# A nanobody against a helical face of an Aurantimonadaceae aldolase

The starting design was a 121-residue nanobody seated on a mostly helical surface of an Aurantimonadaceae aldolase, of which this sequence may be one domain.

Target: MSLRDRGDDFEARFAHDADLRFRVESRATKLLGLWAAGRLGRSGDPAETYAADLVRHDLGAAGSDDVVDKVTADLAGQASREEVVRQLGAARLEAERQIRAQ

Starting design: QVQLVESGGGLVQAGGSLRLSCAASGFNFDGVILAWYRQAPGKEREWVAAISMKDGSTRYADSVKGRFTISRDNAKNTVYLQMNSLKPEDTAVYYCNVMDLRSSDPFKEYWGQGTQVTVSA

Backbone model:
């Protein structure tokens, strides 16, 4: 069983659960933002600001892939789009774990 | 410390309107997204709408687009959900939720106790 299969399974599990989907996606977007900020050499408040801005970007009218495109562009070749997709998948798994542990 | 208080629920006939309020305290409001959720009897809770308190960006569930409007009053630390053209299927307990984007514990969420909305046919 590949990591891609597990990531796809998690997204499918949330297709009909608008409660968990919104909460998991918002938290996952923050986690992705913190990872990306680290790649940009940011820490502390600058890293938190980047991550919060990314969540707000995702909240707007932009489509579902818009956050991946934004992070990929911001990283300017320091990571491929495919790596950003993988990091978002990992962030979604961790976000779900954190929300369910609450 | 952190408090969320919903109000404005009640009984209304189909086609009517209600306005819900969520008064929040104990947050840095630049760093929060406030959302409304609802849970009908025997159903899972579902997300309804969200607003960023920093810039006013909003998102709505498809089931409520065009009928519900989320808005903010940052001076009062309050978010509103204007519900128009209400249907019996909108009957639920409505909860507000806050996600603190700038917290040192970035995964903290807070929930209110809920307010009942009942829409009669």
């Amino acid at each position: 069983m590949s990591l891609r299969d597990r990531g796809d399974d998690f997204e499918a599990r949330f297709a009909h659960d608008a409660d968990l989907r919104f909460r998991v996606e918002s938290r996952a977007t923050k986690l992705l933002g913190l990872w990306a900020a680290g790649r940009l050499g940011r820490s502390g408040d600058p890293a938190e600001t980047y991550a919060a801005d990314l969540v707000r970007h995702d909240l707007g009218a932009a489509g579902s892939d818009d956050v991946v495109d934004k992070v990929t562009a911001d990283l300017a070749g320091q990571a491929s789009r495919e790596e950003v997709v993988r990091q978002l998948g990992a962030a979604r798994l961790e976000a779900e774990r954190q929300i369910r542990a609450q | 410390q952190v408090q969320l208080v919903e109000s404005g629920g009640g009984l209304v006939q189909a086609g009517g309107s209600l306005r819900l309020s969520c008064a929040a305290s104990g947050f840095n409001f630049d760093g929060v997204i406030l959302a409304w959720y609802r849970q009908a009897p025997g159903k899972e809770r579902e997300w309804v709408a969200a607003i960023s308190m920093k810039d006013g960006s909003t998102r709505y569930a498809d089931s409520v687009k065009g009928r519900f409007t989320i808005s903010r009053d940052n001076a009062k630390n309050t978010v509103y959900l204007q519900m128009n053209s209400l249907k019996p299927e909108d009957t639920a307990v409505y909860y507000c939720n806050v996600m603190d984007l700038r917290s040192s514990d970035p995964f903290k969420e807070y929930w209110g106790q809920g307010t009942q909305v009942t829409v009669s046919a």

Every structure and outcome here was predicted by a model, and none was tested experimentally. Numbering runs sequentially along each chain, not by an antibody scheme.

The binder's framework residues Tyr37, Arg45, Trp47 and Trp111 covered target Asp19, Phe22 and Arg23. CDR1 and CDR2 lay against the stretch holding target Arg56 and Leu59. In CDR3, Leu101 rested on target Ala52, Val55 and Arg56, while Glu109 paired with target Arg23 and Arg27. Each mutant was made from, and compared with, the best design so far, called the template.

## CDR3 and its neighbouring loops

P106G replaced a CDR3 proline that only grazed target Arg27. The predicted verdict was a greatly improved binder, and it became the template. The Gly106 backbone hydrogen-bonded to target Lys30, and binder Arg102 gained a salt bridge to target Asp45, although Phe107 left target Gln98. Removing the rigid proline ring probably let the loop settle against the helix.

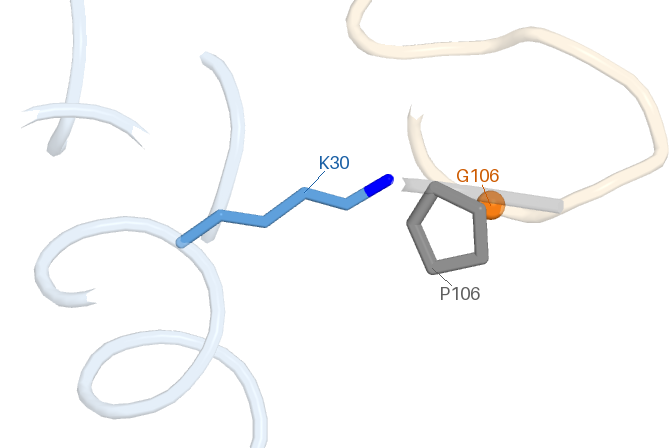
P106G beside target Lys30, with the old side chain gray, the new one orange and target residues blue. Here and below, any dashes link polar atoms that lie close in one sampled model; a bond that most other predictions lack is treated as absent in the text.

G31L/I33V/G106S/F107Y changed that glycine along with Gly31, which brushed target Arg56, Ile33, which lay on target Leu59, and Phe107, which lay on target Arg27 and Lys30. The mutant was predicted to be affinity-lowering and was set aside. Val33 kept its contact, but the Ser106 backbone bonded to target Arg27, and Tyr107 shifted toward target Ile99 and Gln102. Both CDR3 positions thus let go of target Lys30, a plausible cost.

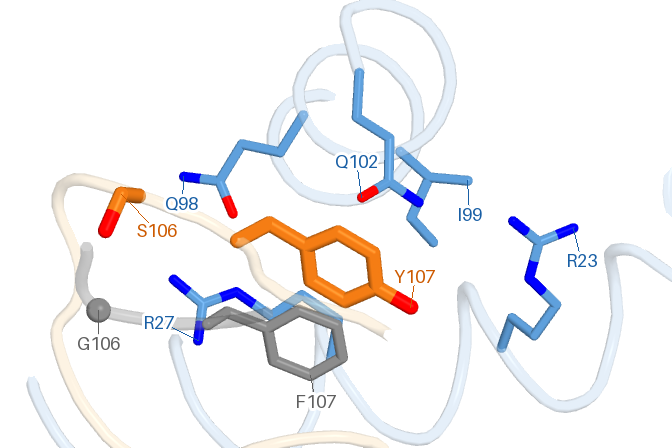
F107Y and G106S near target Arg27, Ile99 and Gln102, with the old binder laid onto the new pose.

S57R/L101I/G106T altered Ser57, loosely beside target Leu59, and Leu101 and Gly106, whose backbones both bonded to target Lys30. Computed binding was about unchanged, and the template stayed. Arg57 remained peripheral, and Ile101 kept leucine's bond and its packing on target Ala52 and Val55. Thr106 lost its bond to target Lys30, but the binder's Ser103 backbone gained one, perhaps compensating.

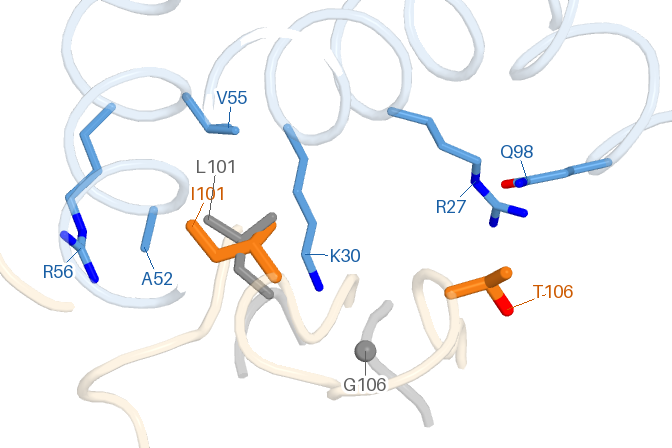
L101I and G106T among target Arg27, Lys30, Ala52 and Val55.

R102N/G106W/F107V replaced Arg102, which held target Asp45 and Thr49, and the Gly106–Phe107 pair at target Lys30. With these changes applied, binding was expected to weaken sharply. Asn102 found no steady partner, and Trp106 and Val107 packed only on target Arg27. New contacts elsewhere, including binder Lys54 with target Asp53, apparently could not offset the lost salt bridge and the pair's departure from target Lys30.

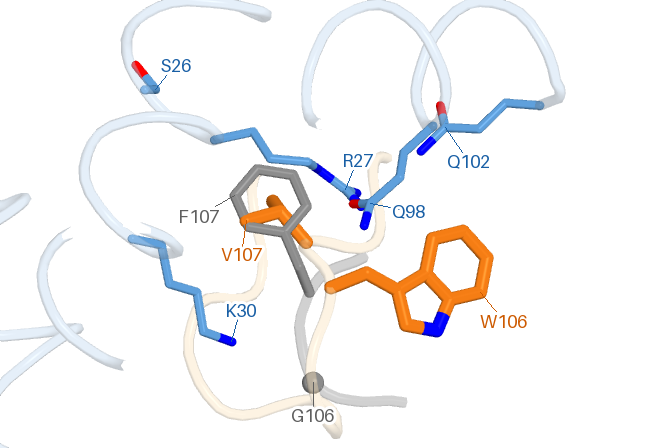
F107V and G106W near target Ser26, Arg27 and Lys30.

## The surface from target Ser26 to Leu59

G31A/R59H/M99L changed Gly31 near target Arg56, Met99 on target Ser26, and Arg59, which paired with target Glu25 and bonded to the backbone of target Asp58, Leu59 and Ala61. Predicted engagement faded severely, and the mutant could not be placed reliably. Histidine is shorter than arginine and mostly uncharged, so it may have failed to sustain that network, though its effect was not isolated.

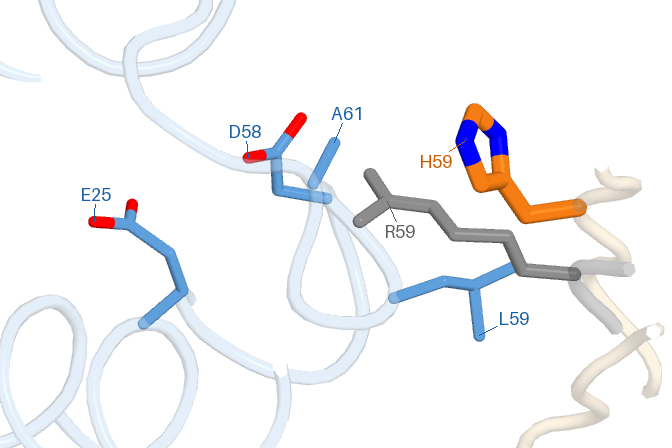
R59H with target Glu25, Asp58, Leu59 and Ala61.

M99Y exchanged only the methionine resting on target Ser26. Introduced into the template, it gave a badly compromised predicted affinity. Tyr99 still packed there, but binder Asp30 lost its backbone bond to target Arg56, and binder Arg102 its salt bridge to target Asp45. The bulky, stiff ring probably shifted the binder enough to disturb distant contacts.

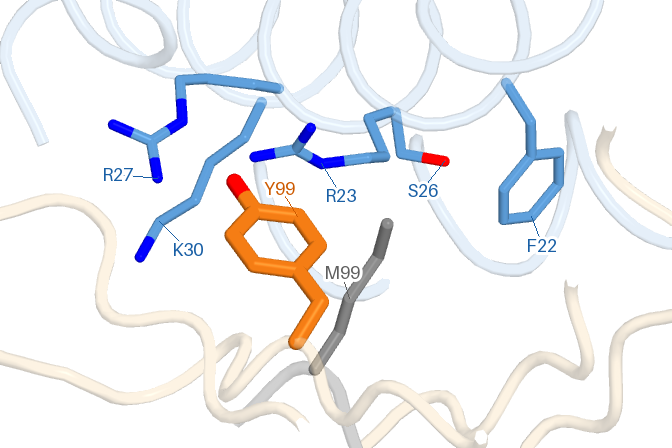
M99Y among target Phe22, Arg23, Ser26 and Arg27.

S104P/D105G/F107I changed two CDR3 residues without steady partners, plus Phe107 on target Arg27 and Lys30. The modelled verdict was an improved binder, and all three changes were carried forward. Ile107 packed on target Ser26 and Arg27 and made a backbone bond to the latter. The backbones of Gly105 and Ser103 bonded to target Glu48 and Lys30, respectively, while Pro104 made little contact. A reshaped loop, with one less acid near target Glu48, may have presented its backbone better.

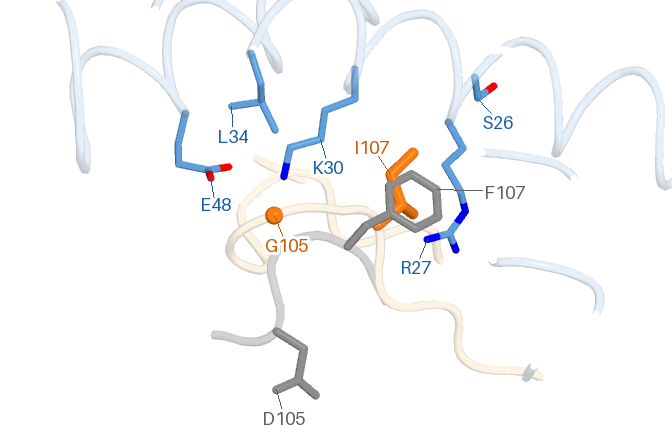
F107I and D105G near target Ser26, Arg27, Lys30 and Glu48.

## CDR2 and CDR3 together

S52R/T58Q/S103A replaced Ser52, packed on target Arg56, Thr58, at the edge of target Leu59, and Ser103, bonded to target Lys30. The prediction marked it as strongly affinity-lowering. No dependable pose emerged, so new contacts could not be read. Placing a long, positive side chain against target Arg56 was a plausible source of crowding and repulsion.

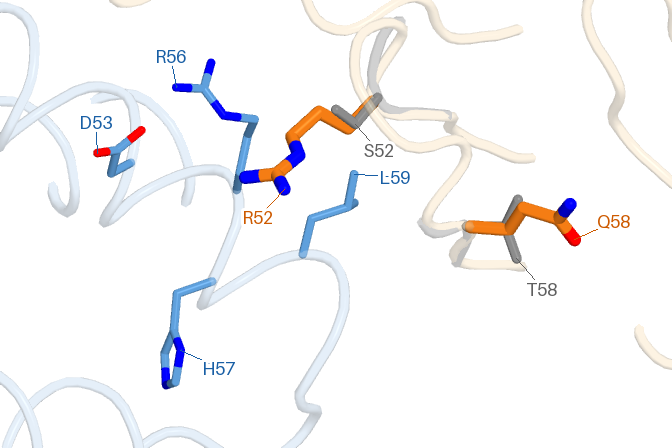
S52R and T58Q laid onto the template's pose, near target Asp53, Arg56 and Leu59.

T58F/R59K/L101S/G106W changed the peripheral Thr58, Arg59 at target Glu25 and Asp58, Leu101 on target Ala52 and Val55, and Gly106 at target Lys30. Computed binding was much weakened relative to the template. Phe58 gained a backbone bond to target Gly60. Lys59 kept the salt bridge to target Asp58 but lost Glu25 and the backbone bonds, suggesting that charge alone could not replace arginine's branched hydrogen-bonding group. Ser101 also left target Ala52 and Trp106 left target Lys30, so the cost may have been shared.

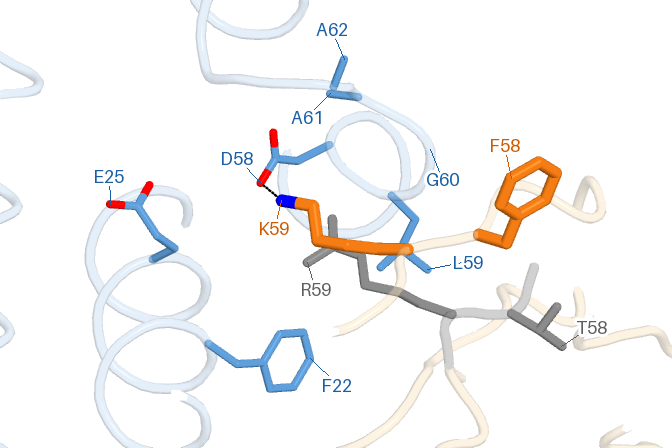
R59K and T58F near target Glu25, Asp58, Leu59 and Gly60.

L101I/P104I/G106S/E109R changed Leu101 and Gly106 at target Lys30, Pro104 near target Glu48, and Glu109, then paired with target Arg23. Once these were applied, binding was expected to fall steeply. The model found no trustworthy placement. Since L101I had been tolerated earlier, the charge reversal facing target Arg23 was a likelier cause, though the other loop changes could have contributed.

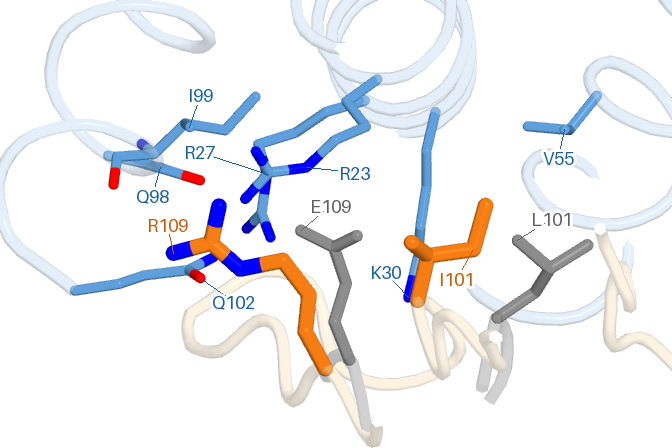
E109R and L101I laid onto the template's pose, near target Arg23, Arg27, Lys30 and Val55.

T58I changed only the threonine that skimmed target Leu59. Predicted engagement remained about steady, and the template was kept. Ile58 merely brushed target Leu59 and Gly60, consistent with a side chain contributing little to the interface.

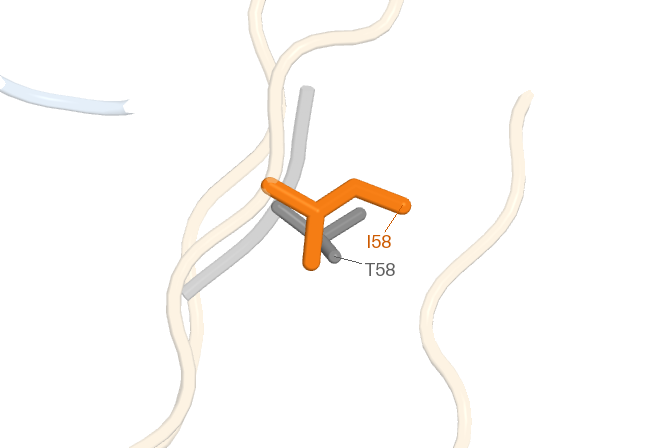
T58I, with no target residue close enough to be drawn.

G31N/T58I/M99L/S103V combined that change with replacements of Gly31 near target Arg56, Met99 on target Phe22 and Ser26, and Ser103 at target Lys30. Together they gave an improved predicted affinity, and this mutant became the template. Val103 kept the backbone bond, while Asn31, Ile58 and Leu99 touched little or nothing. Binder Ser57 settled on target Leu59, the Trp47 backbone bond moved from target Asp17 to Ala18, and Gly105 lost its bond to target Glu48. These contacts did not clearly explain the gain, but M99L now seemed an unlikely sole cause of the G31A/R59H/M99L result.

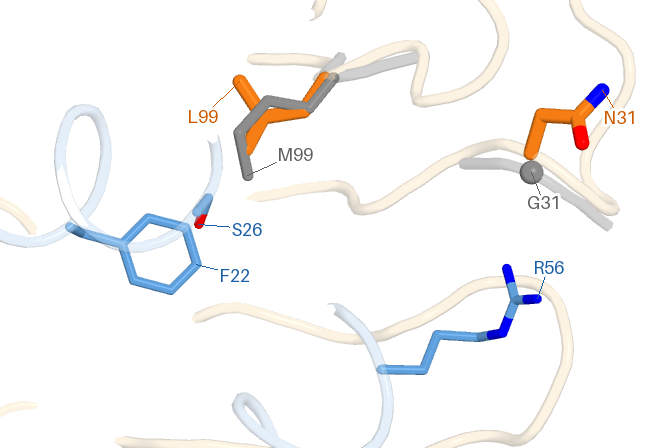
M99L and G31N with target Phe22, Ser26 and Arg56.

## Around target Arg23, Arg27 and Arg56

K54L/S57W/R59N/E109R replaced Lys54 against target Arg56, Ser57 on target Leu59, Arg59 at target Asp58 and the adjoining backbone, and Glu109 between target Arg23 and Arg27. The predicted verdict was a severely impaired binder. Its position was uncertain, but removing salt-bridging residues from both loops probably outweighed any relief of repulsion at target Arg56.

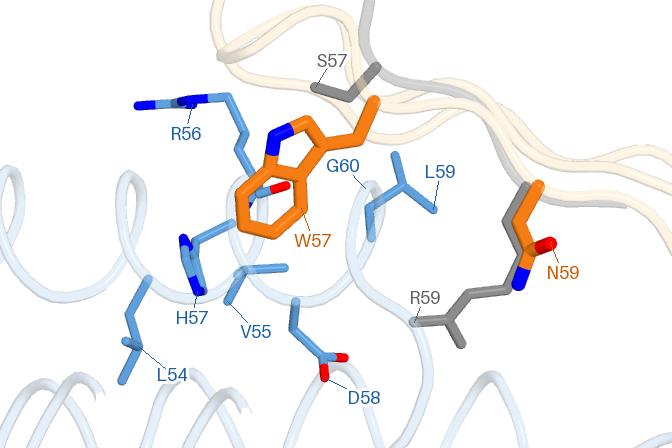
R59N and S57W laid onto the template's pose, near target Arg56, Asp58 and Leu59.

K54D/S57N/L99Q/I107D changed Lys54 and Ser57 again, with Leu99, lightly touching target Phe22 and Ser26, and Ile107, packed on target Ser26, Arg27 and Lys30. It was modelled as strongly affinity-lowering. Yet Asp54 and Asp107 formed salt bridges to target Arg56 and Arg27, respectively, and Asn57 and Gln99 made hydrogen bonds. Position 107 lost its backbone bond and some packing, and binder Arg59 lost its salt bridge to target Asp58. The new polar pairs may not have repaid those losses and the cost of shedding water.

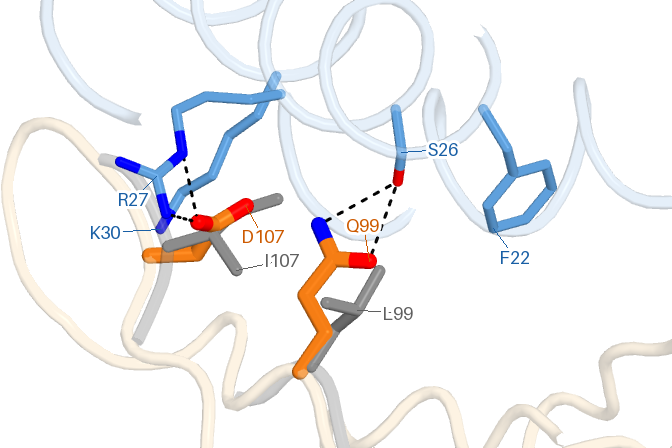
I107D and L99Q among target Phe22, Ser26, Arg27 and Lys30.

S57T/R102K/E109Q made conservative changes to Ser57 on target Leu59, Arg102 at target Asp45 and Glu48, and Glu109 at target Arg23 and Arg27. Computed binding was far weaker than the template's. Lys102 preserved arginine's contacts and Thr57 loosened, while Gln109 lost both salt bridges and lay on target Phe22. The missing negative charge was the likeliest cause.

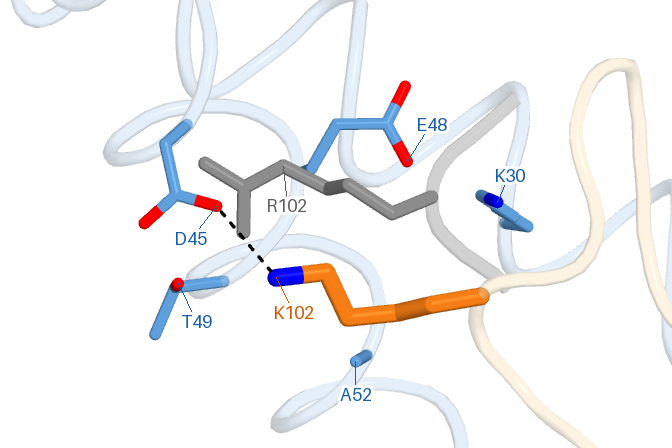
R102K near target Asp45, Glu48 and Thr49.

I51Y/D55E/E109W replaced Ile51 and Asp55, which only grazed target Leu59 and Arg56, respectively, and the doubly paired Glu109. With these in place, binding was expected to weaken greatly. Glu55 gained a salt bridge to target Arg56, but Trp109 offered only packing on target Phe22 and Arg23, and binder Arg45 lost target Asp19. Aromatic bulk seemed a poor substitute for the acid.

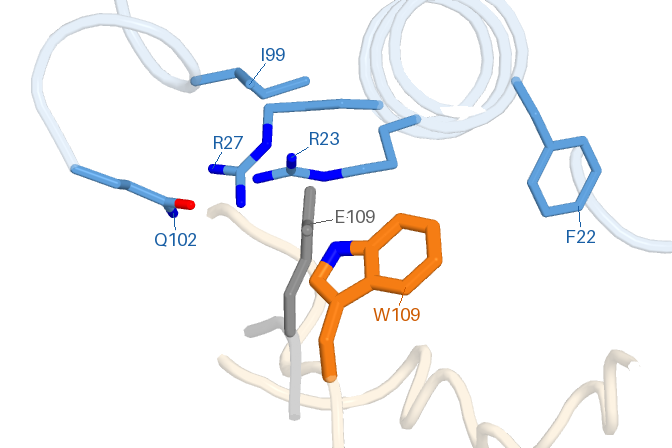
E109W beside target Phe22, Arg23 and Arg27.

E109Y changed only the glutamate bridging target Arg23 and Arg27. Predicted engagement faded sharply. Tyr109 packed on target Arg23 and bonded to its backbone, but both salt bridges vanished, and binder Tyr37, Arg45 and Trp47 each lost a contact. This isolated change supported the inference that an acid here holds the target's arginine pair and helps seat the framework.

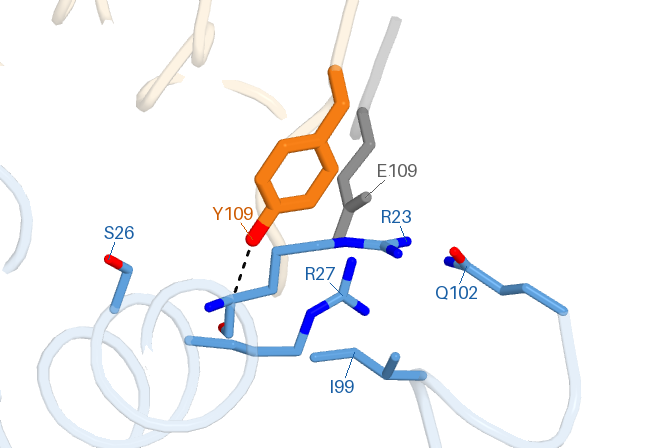
E109Y beside target Arg23, Ser26 and Arg27.

## The whole interface

The best design was the last template, G31N/T58I/M99L/S103V/S104P/D105G/P106G/F107I. It was predicted to bind far better than the start, with a confidently modelled interface.

Final design: QVQLVESGGGLVQAGGSLRLSCAASGFNFDNVILAWYRQAPGKEREWVAAISMKDGSIRYADSVKGRFTISRDNAKNTVYLQMNSLKPEDTAVYYCNVLDLRVPGGIKEYWGQGTQVTVSA

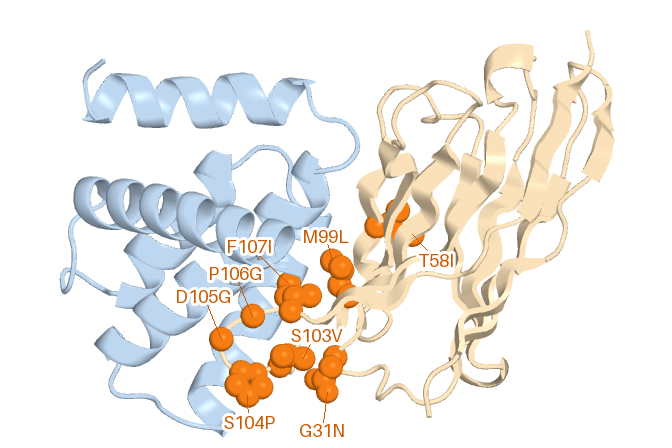
The final complex, with the target pale blue, the binder pale orange and side chains that differ from the start as orange spheres.

The predictions favored a binder with glutamate at 109 facing target Arg23 and Arg27. On evidence from combined changes, they also favored arginine at 59 for target Asp58 and the nearby backbone, and a positive residue at 102 for target Asp45. CDR3 fared best with its backbone bonded to target Lys30, glycine rather than proline at 106, and aliphatic side chains at 99, 101 and 107. Framework residues Tyr37, Arg45, Trp47 and Trp111 covered target Asp19, Phe22 and Arg23 but were never varied, while binder position 58 accepted threonine or isoleucine.

The predictions disfavored replacing the binder's Glu109 or putting tyrosine at 99. Less certainly, they disfavored arginine at 52, tryptophan at 106, and polar residues in place of the aliphatic ones, even where new salt bridges or hydrogen bonds formed.